Nanobody substitutions against a Sulfurivirga HI0074 family protein

The target is a nucleotidyltransferase substrate binding protein of the HI0074 family from Sulfurivirga, or possibly one domain of it. The site spans several helices and their neighbouring loops, and the binder is a nanobody. Every structure and binding effect here is predicted by computer rather than measured.

Target sequence: MTDYSKLARALIHLRAQYDNWRTLPESTPALIREAVQESVIHRFETAWDALWKGLKRYLQDEVGLAEVPNGPNPILRLANENQLLPSSIDEWLYYARLRVQTAHDYSEQKAQEALEAMARFIADAEKLFSVLTGTTPDAYSPTR

Starting nanobody: EVQLVESGGGLVQAGGSLRLSCVASGIIFSLVTMAWYRQPPGNERDWVATILRRSTKYADSVKGRFTVSRDNAKNTLYLQMNSLEPEDTATYYCWDALSQIWGQGTLVTVSS

Folding the sequences together gives this model.
């Protein structure tokens, strides 16, 4: 049985830090604002990695596919073919590109692009979490 | 537009059985992950059961008494409720994870 506890925690932590970043006062010192922003990006990376791996596990266990590809893009395409995604495949492939961009070159421009998409990603990721588990990250229990 | 319509609620004596149905309709309907929730009078909505593609999960309070199932050809989710207790009295809601849509609910009253 697949345990989604790490994914649930990653999504909770991402949403919490995104909400903190979004509501920082304008008087917040620049170094502090940058540290919160970097934390959001790191939590996005953690949540993304856990999410597509959780989706891979669901394809194996619940859809029953004997062989599934190893990598986020082919997993997303396979999930789309199986009607698992809460939004268009193009949106999900875009999130995958954001993840790659944050890993290779942390620049202010790339960080801002990811942050601009973050609300959409969090909403989509929480919907996908519900597809995988039948509940929300906050309500998730491994014994359910 | 996706719609979920529950039916099969009613008044039943303790120890009795009842089967709820949730019929899904709409342009894009996928029976991937669906759940039953219930809202006892004056209380918050509680999770009851979830059906995934292959597996099912149950709240401890209903385990062994309730069975969730579905018929994909009819776009219908079922909840078979056996050995009903007065504490099972609630409005029962069907929920679709992909669309995040709730049904309007069906009332189940279990008398002593």
């Amino acid at each position: 049985m697949t345990d989604y506890s790490k994914l649930a925690r990653a999504l909770i932590h991402l949403r919490a830090q995104y909400d903190n970043w979004r509501t920082l006062p304008e008087s917040t010192p620049a170094l502090i604002r940058e540290a919160v922003q970097e934390s959001v990006i790191h939590r996005f990376e953690t949540a993304w990695d856990a999410l597509w791996k959780g989706l891979k596990r669901y394809l194996q266990d619940e859809v029953g596919l004997a062989e599934v590809p190893n990598g986020p893009n082919p997993i997303l395409r396979l999930a789309n073919e199986n009607q698992l995604l809460p939004s268009s495949i193009d949106e999900w492939l875009y999130y995958a590109r954001l993840r790659v961009q944050t890993a290779h070159d942390y620049s202010e421009q790339k960080a801002q692009e990811a942050l601009e998409a973050m609300a959409r990603f969090i909403a989509d990721a929480e919907k996908l979490f519900s597809v995988l588990t039948g509940t929300t990250p906050d309500a998730y229990s491994p014994t359910r | 537009e996706v719609q979920l319509v529950e039916s099969g609620g009613g008044l039943v004596q303790a120890g009795g059985s009842l089967r709820l149905s949730c019929v899904a309709s709409g342009i894009i309907f996928s029976l991937v992950t669906m759940a039953w929730y219930r809202q006892p009078p004056g209380n918050e909505r509680d999770w009851v059961a979830t059906i995934l593609r292959r597996s099912t999960k149950y709240a401890d309070s209903v385990k062994g008494r309730f069975t969730v199932s579905r018929d994909n050809a009819k776009n219908t989710l079922y909840l078979q409720m056996n050995s009903l207790e007065p504490e099972d009295t609630a409005t029962y809601y069907c929920w679709d994870a992909l669309s995040q849509i709730w049904g309007q609910g069906t009332l189940v009253t279990v008398s002593s």

Numbering is sequential along each chain, with no antibody scheme applied. At the start, the nanobody's CDR1 meets target L84 and V131, its CDR2 lies around target E62, and its CDR3 reaches target P86, K127, S130 and V131. All substitutions are in the nanobody. Each design is compared with the parent sequence, the best found up to that point.

Design 1. Is there any binding penalty from R54K with L98E? Result: Yes, a large predicted one. In CDR2, K54 keeps arginine's contacts with target E62. In CDR3, E98 gives up leucine's packing against target P86 and V131, and nanobody A97 and Q100 also lose contacts. A charge probably suits that nonpolar patch poorly, though neither substitution is tested alone.

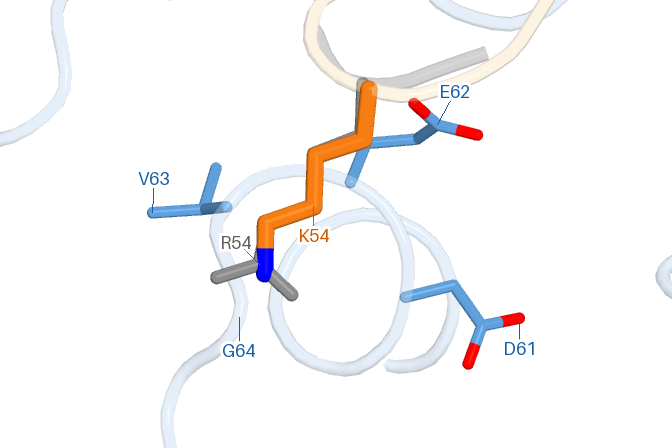
R54K beside target D61, E62 and V63, with the old side chain gray, the new one orange and target residues blue. Throughout, dashed lines are the polar contacts of just the one model drawn; some don't hold up in repeat predictions, and the text doesn't count them.

Design 2. Before T50S and K57R go on the order sheet, do they hurt binding? Result: No, they are predicted to help. In CDR2, T50 only grazes the target, whereas S50 hydrogen-bonds to the backbone of target G134. R57 trades lysine's contacts with target M1 and R144 for packing against Y140 and a hydrogen bond to the T133 backbone. Both appear to suit this loop's exposed backbone, and both join the parent sequence.

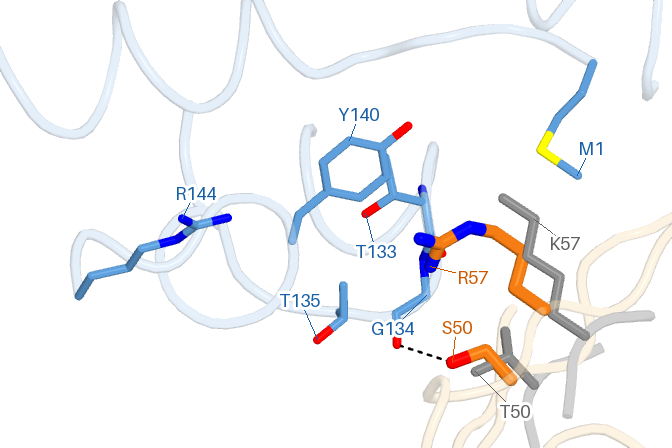
T50S and K57R near target T133, G134 and Y140.

Design 3. Do L52Q and R53V, both in CDR2, weaken or strengthen binding? Result: They weaken it in the model. Q52 replaces leucine's packing against target L132 and T133 with hydrogen bonds to the V131 and L132 backbone. The shorter V53 holds target E62 but loses V63 and the bond to the N82 backbone. The new polar contacts apparently fail to repay the losses.

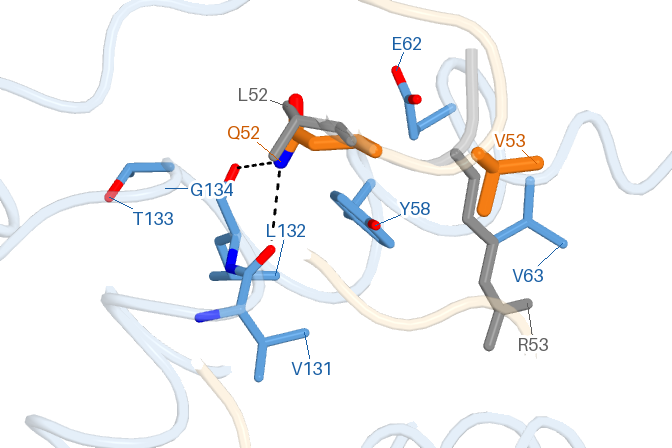
L52Q and R53V among target E62, V63, V131 and L132.

Design 4. Do L52I and R57K carry a binding penalty? Result: Yes, the computed penalty is large. I52, branched nearer its backbone, keeps target T133 and gains Y58 but loses E62 and L132. K57 lacks arginine's bond to the target T133 backbone and its Y140 contact, suggesting that positive charge alone is insufficient here.

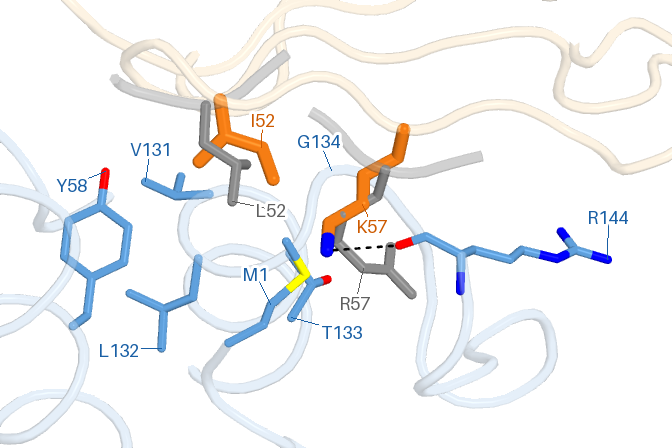
L52I and R57K near target M1, Y58 and T133.

Design 5. Would ordering R53W with L98Q hurt binding? Result: Yes, predicted binding suffers badly. The model cannot place this nanobody reliably, so its new contacts are unknown. A bulky ring may crowd the space R53 occupies by target E62 and V63, while polar glutamine may suit target P86 and V131 less than leucine does.

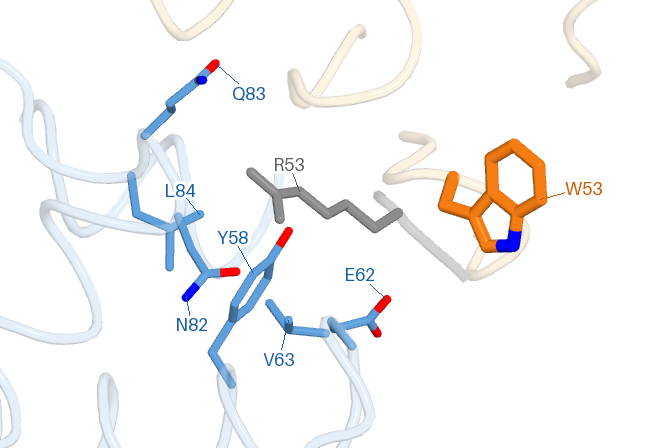
R53W, laid onto the earlier design's pose, near target E62, V63 and N82.

Design 6. Is binding weaker or stronger with R54Q and L98P? Result: Much weaker, by prediction, and no dependable pose emerges. Glutamine removes a positive charge beside target E62. Proline shortens the side chain facing target P86 and V131 and constrains CDR3. Either could be responsible.

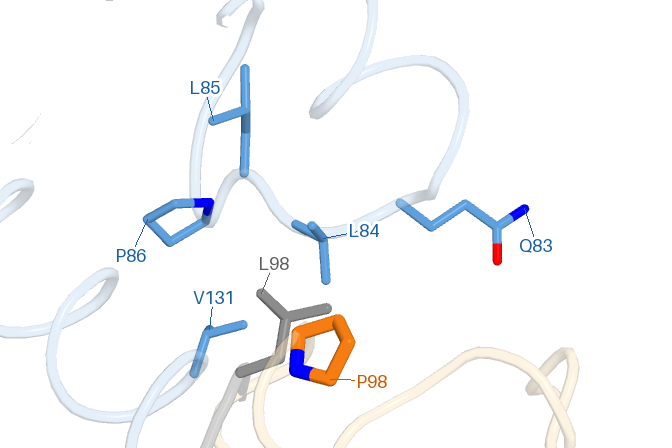
L98P beside target L84, P86 and V131.

Design 7. Any binding penalty from I28N with R53P? Result: None; the model predicts a bonus. In CDR1, position 28 only brushes target Q83 before and after. P53 gives up arginine's hydrogen bonds and lies against target Y58 and E62, while nanobody T33 gains a hydrogen bond to that Y58. Proline may steady CDR2 in a useful shape, although its effect is not isolated. Both substitutions are carried forward.

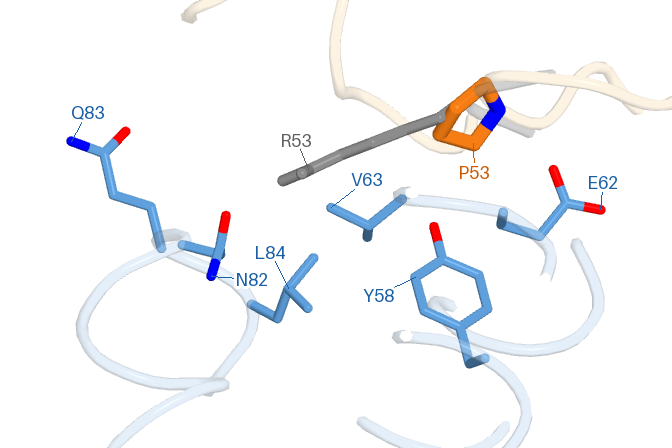
R53P near target Y58, E62 and N82.

Design 8. Before L31V and R54P are ordered, do they hurt binding? Result: Yes, modelled binding falls sharply, and the pose is uncertain. L31, in CDR1, hardly reaches target Y58, whereas R54 rests against target E62 and bonds to it through its own backbone. Proline has neither a backbone NH nor a charge, making it the likelier cause.

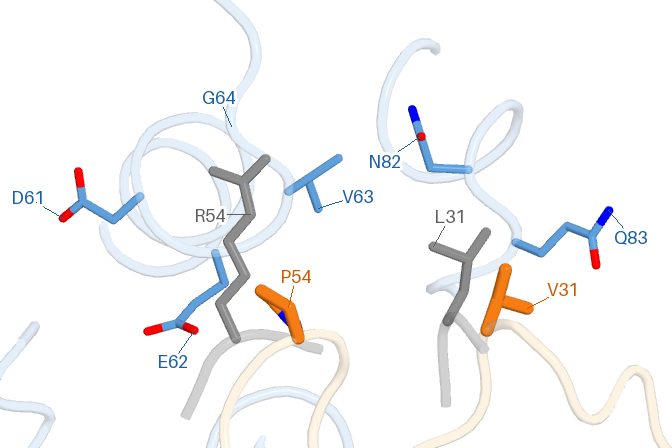
L31V and R54P with target E62, V63 and Q83.

Design 9. Do L31I and A97Y weaken or strengthen binding? Result: They are expected to weaken it. I31 stays peripheral, like leucine. Y97 keeps alanine's contacts with target S130 and V131 and adds a bond to the G134 backbone. However, nanobody W47, S55 and W95 each lose an interaction, so the large ring may be unsettling the wider fit.

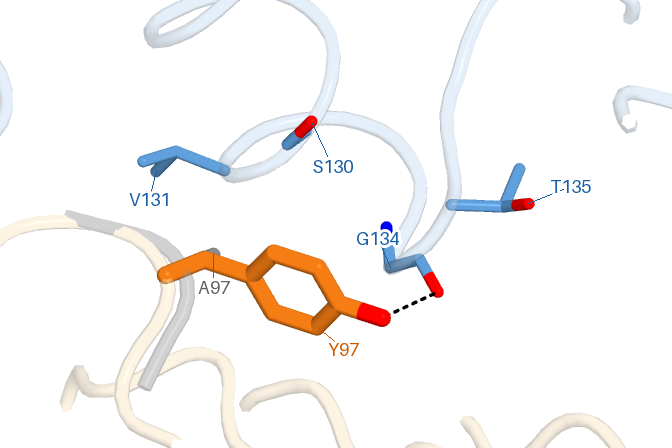
A97Y beside target S130, V131 and G134.

Design 10. Is there a binding cost to S50N with R54Y? Result: Yes, a heavy predicted cost, with no trustworthy placement. Asparagine may be too large where S50 bonds to the target G134 backbone, and tyrosine removes the charge next to target E62. Their shares cannot be separated.

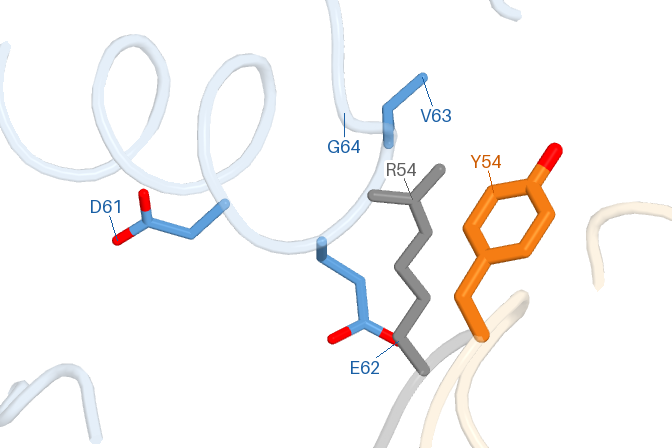
R54Y beside target D61, E62 and V63.

Design 11. Would P53K and R57Y hurt binding if ordered? Result: Yes, severely in the model. K53 keeps target E62 but exchanges Y58 for V63, and nanobody T33 loses its bond to Y58. Y57 leaves arginine's partner, target Y140, for M1 and R144. The contacts gained in designs 2 and 7 thus partly unravel, which may explain the decline.

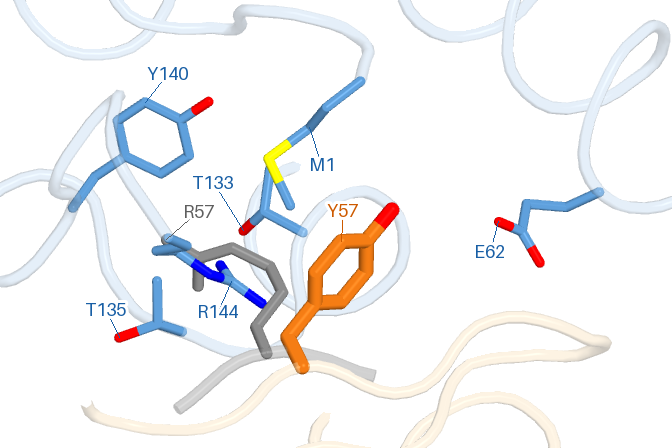
R57Y near target M1, Y140 and R144.

Design 12. Do S55F and L98F make binding weaker or stronger? Result: Far weaker, as computed. In CDR2, F55 still touches target E62 but loses serine's hydrogen bonding to it. F98 retains target V131 but not P86. A carboxylate probably prefers the hydroxyl, and being nonpolar may not suffice at 98.

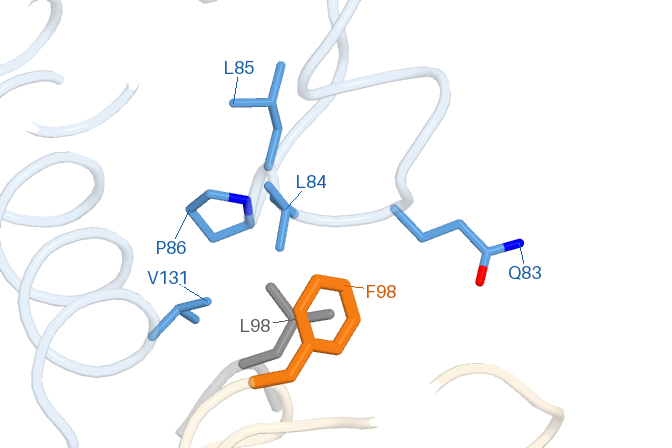
L98F beside target P86 and V131.

Design 13. Any penalty from P53F with R54N? Result: Yes, predicted binding drops steeply, and the model settles on no reliable arrangement. Both positions face target E62 in the parent sequence. Losing proline's rigidity and arginine's charge together could disrupt this turn.

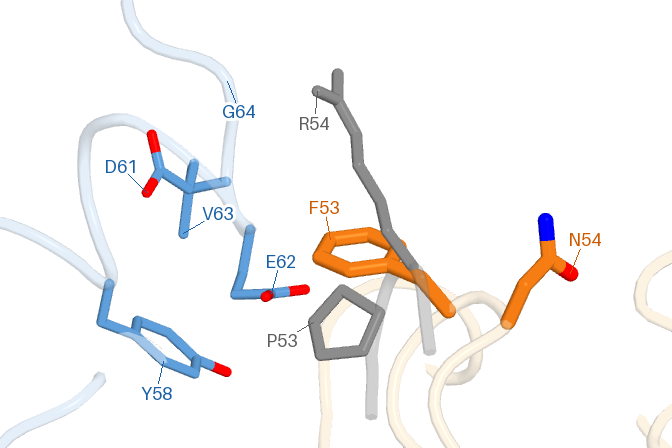
P53F and R54N near target Y58, E62 and V63.

Design 14. Before P53H and Q100N go on order, do they hurt binding? Result: Yes, the prediction is much worse. H53 keeps proline's partners, target Y58 and E62, and adds backbone hydrogen bonds and contact with V63. In CDR3, the shorter N100 loses glutamine's contact with target K127. These contacts do not readily explain so large a fall.

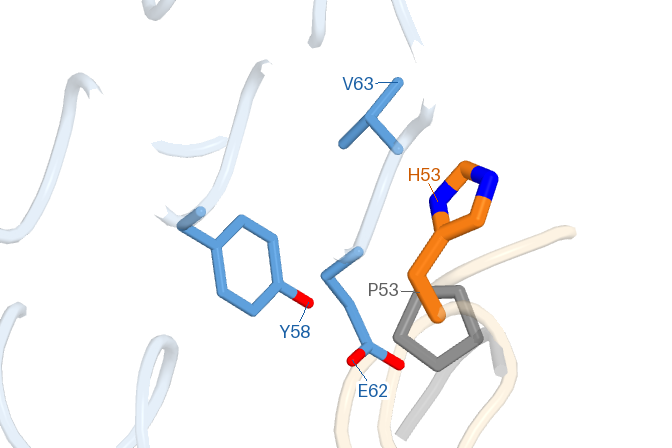
P53H beside target Y58, E62 and V63.

Design 15. Do S50T and A97P weaken or strengthen binding? Result: Neither; predicted binding is about steady. T50 bonds to the backbone of target T133 instead of G134, and P97 keeps alanine's contacts with target S130 and V131. Similar small side chains seem tolerated, and the parent sequence stays unchanged.

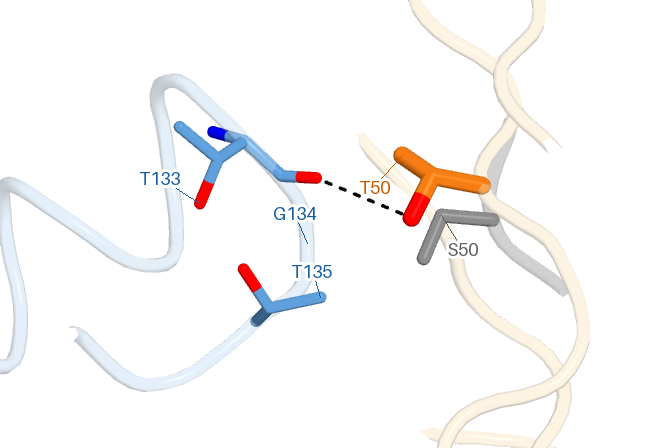
S50T beside target T133, G134 and T135.

Design 16. Is there any binding penalty from L52T with W95H? Result: None, and a gain is predicted. T52 keeps leucine's contact with target T133 and turns its packing against E62 into a hydrogen bond. In CDR3, H95 only skims target S130, which tryptophan rests against. Framework W47 gains target A139, while nanobody P53 loses target Y58. The new hydroxyl plausibly helps, but the credit belongs to the pair, and both are kept.

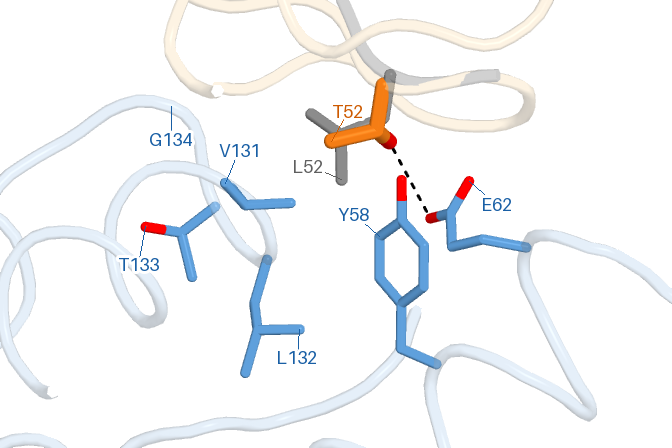
L52T near target Y58, E62 and T133.

Design 16 is the best overall, carrying I28N, T50S, L52T, R53P, K57R and W95H. Its predicted binding is far better than the starting nanobody's, and its interface is modelled with confidence.

Final nanobody: EVQLVESGGGLVQAGGSLRLSCVASGINFSLVTMAWYRQPPGNERDWVASITPRSTRYADSVKGRFTVSRDNAKNTLYLQMNSLEPEDTATYYCHDALSQIWGQGTLVTVSS

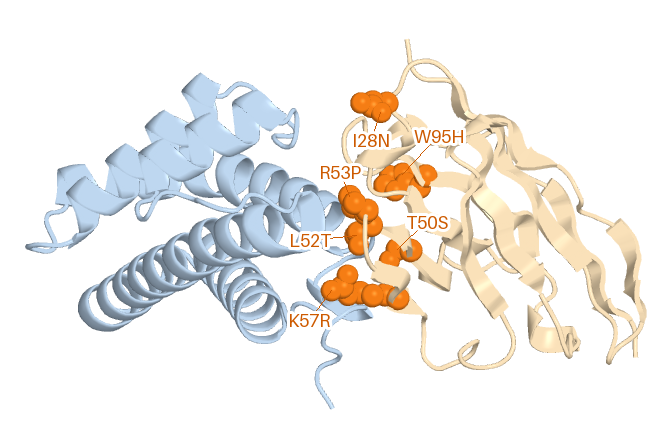
The final complex, with the target pale blue, the nanobody pale orange and side chains that differ from the start as orange spheres.

The predictions favor a CDR2 that surrounds target E62, with small hydroxyl side chains at 52 and 55, proline at 53 and arginine at 54. They also favor a small hydroxyl at 50 for the backbone of target T133 and G134, and arginine at 57, which ends up against target M1, Y4 and Y140. Nanobody T33 bonds to target Y58 and the V131 backbone, and W47 covers target T135 and A139. In CDR3, the preference is for a compact residue at 97, leucine at 98 against target L84, P86 and V131, and Q100 reaching target K127.

The predictions disfavor aromatic rings at 53, 55, 57 and 97, and every design that replaces R54 or L98 fares far worse. Because substitutions always come in pairs, these single-position preferences remain inferences.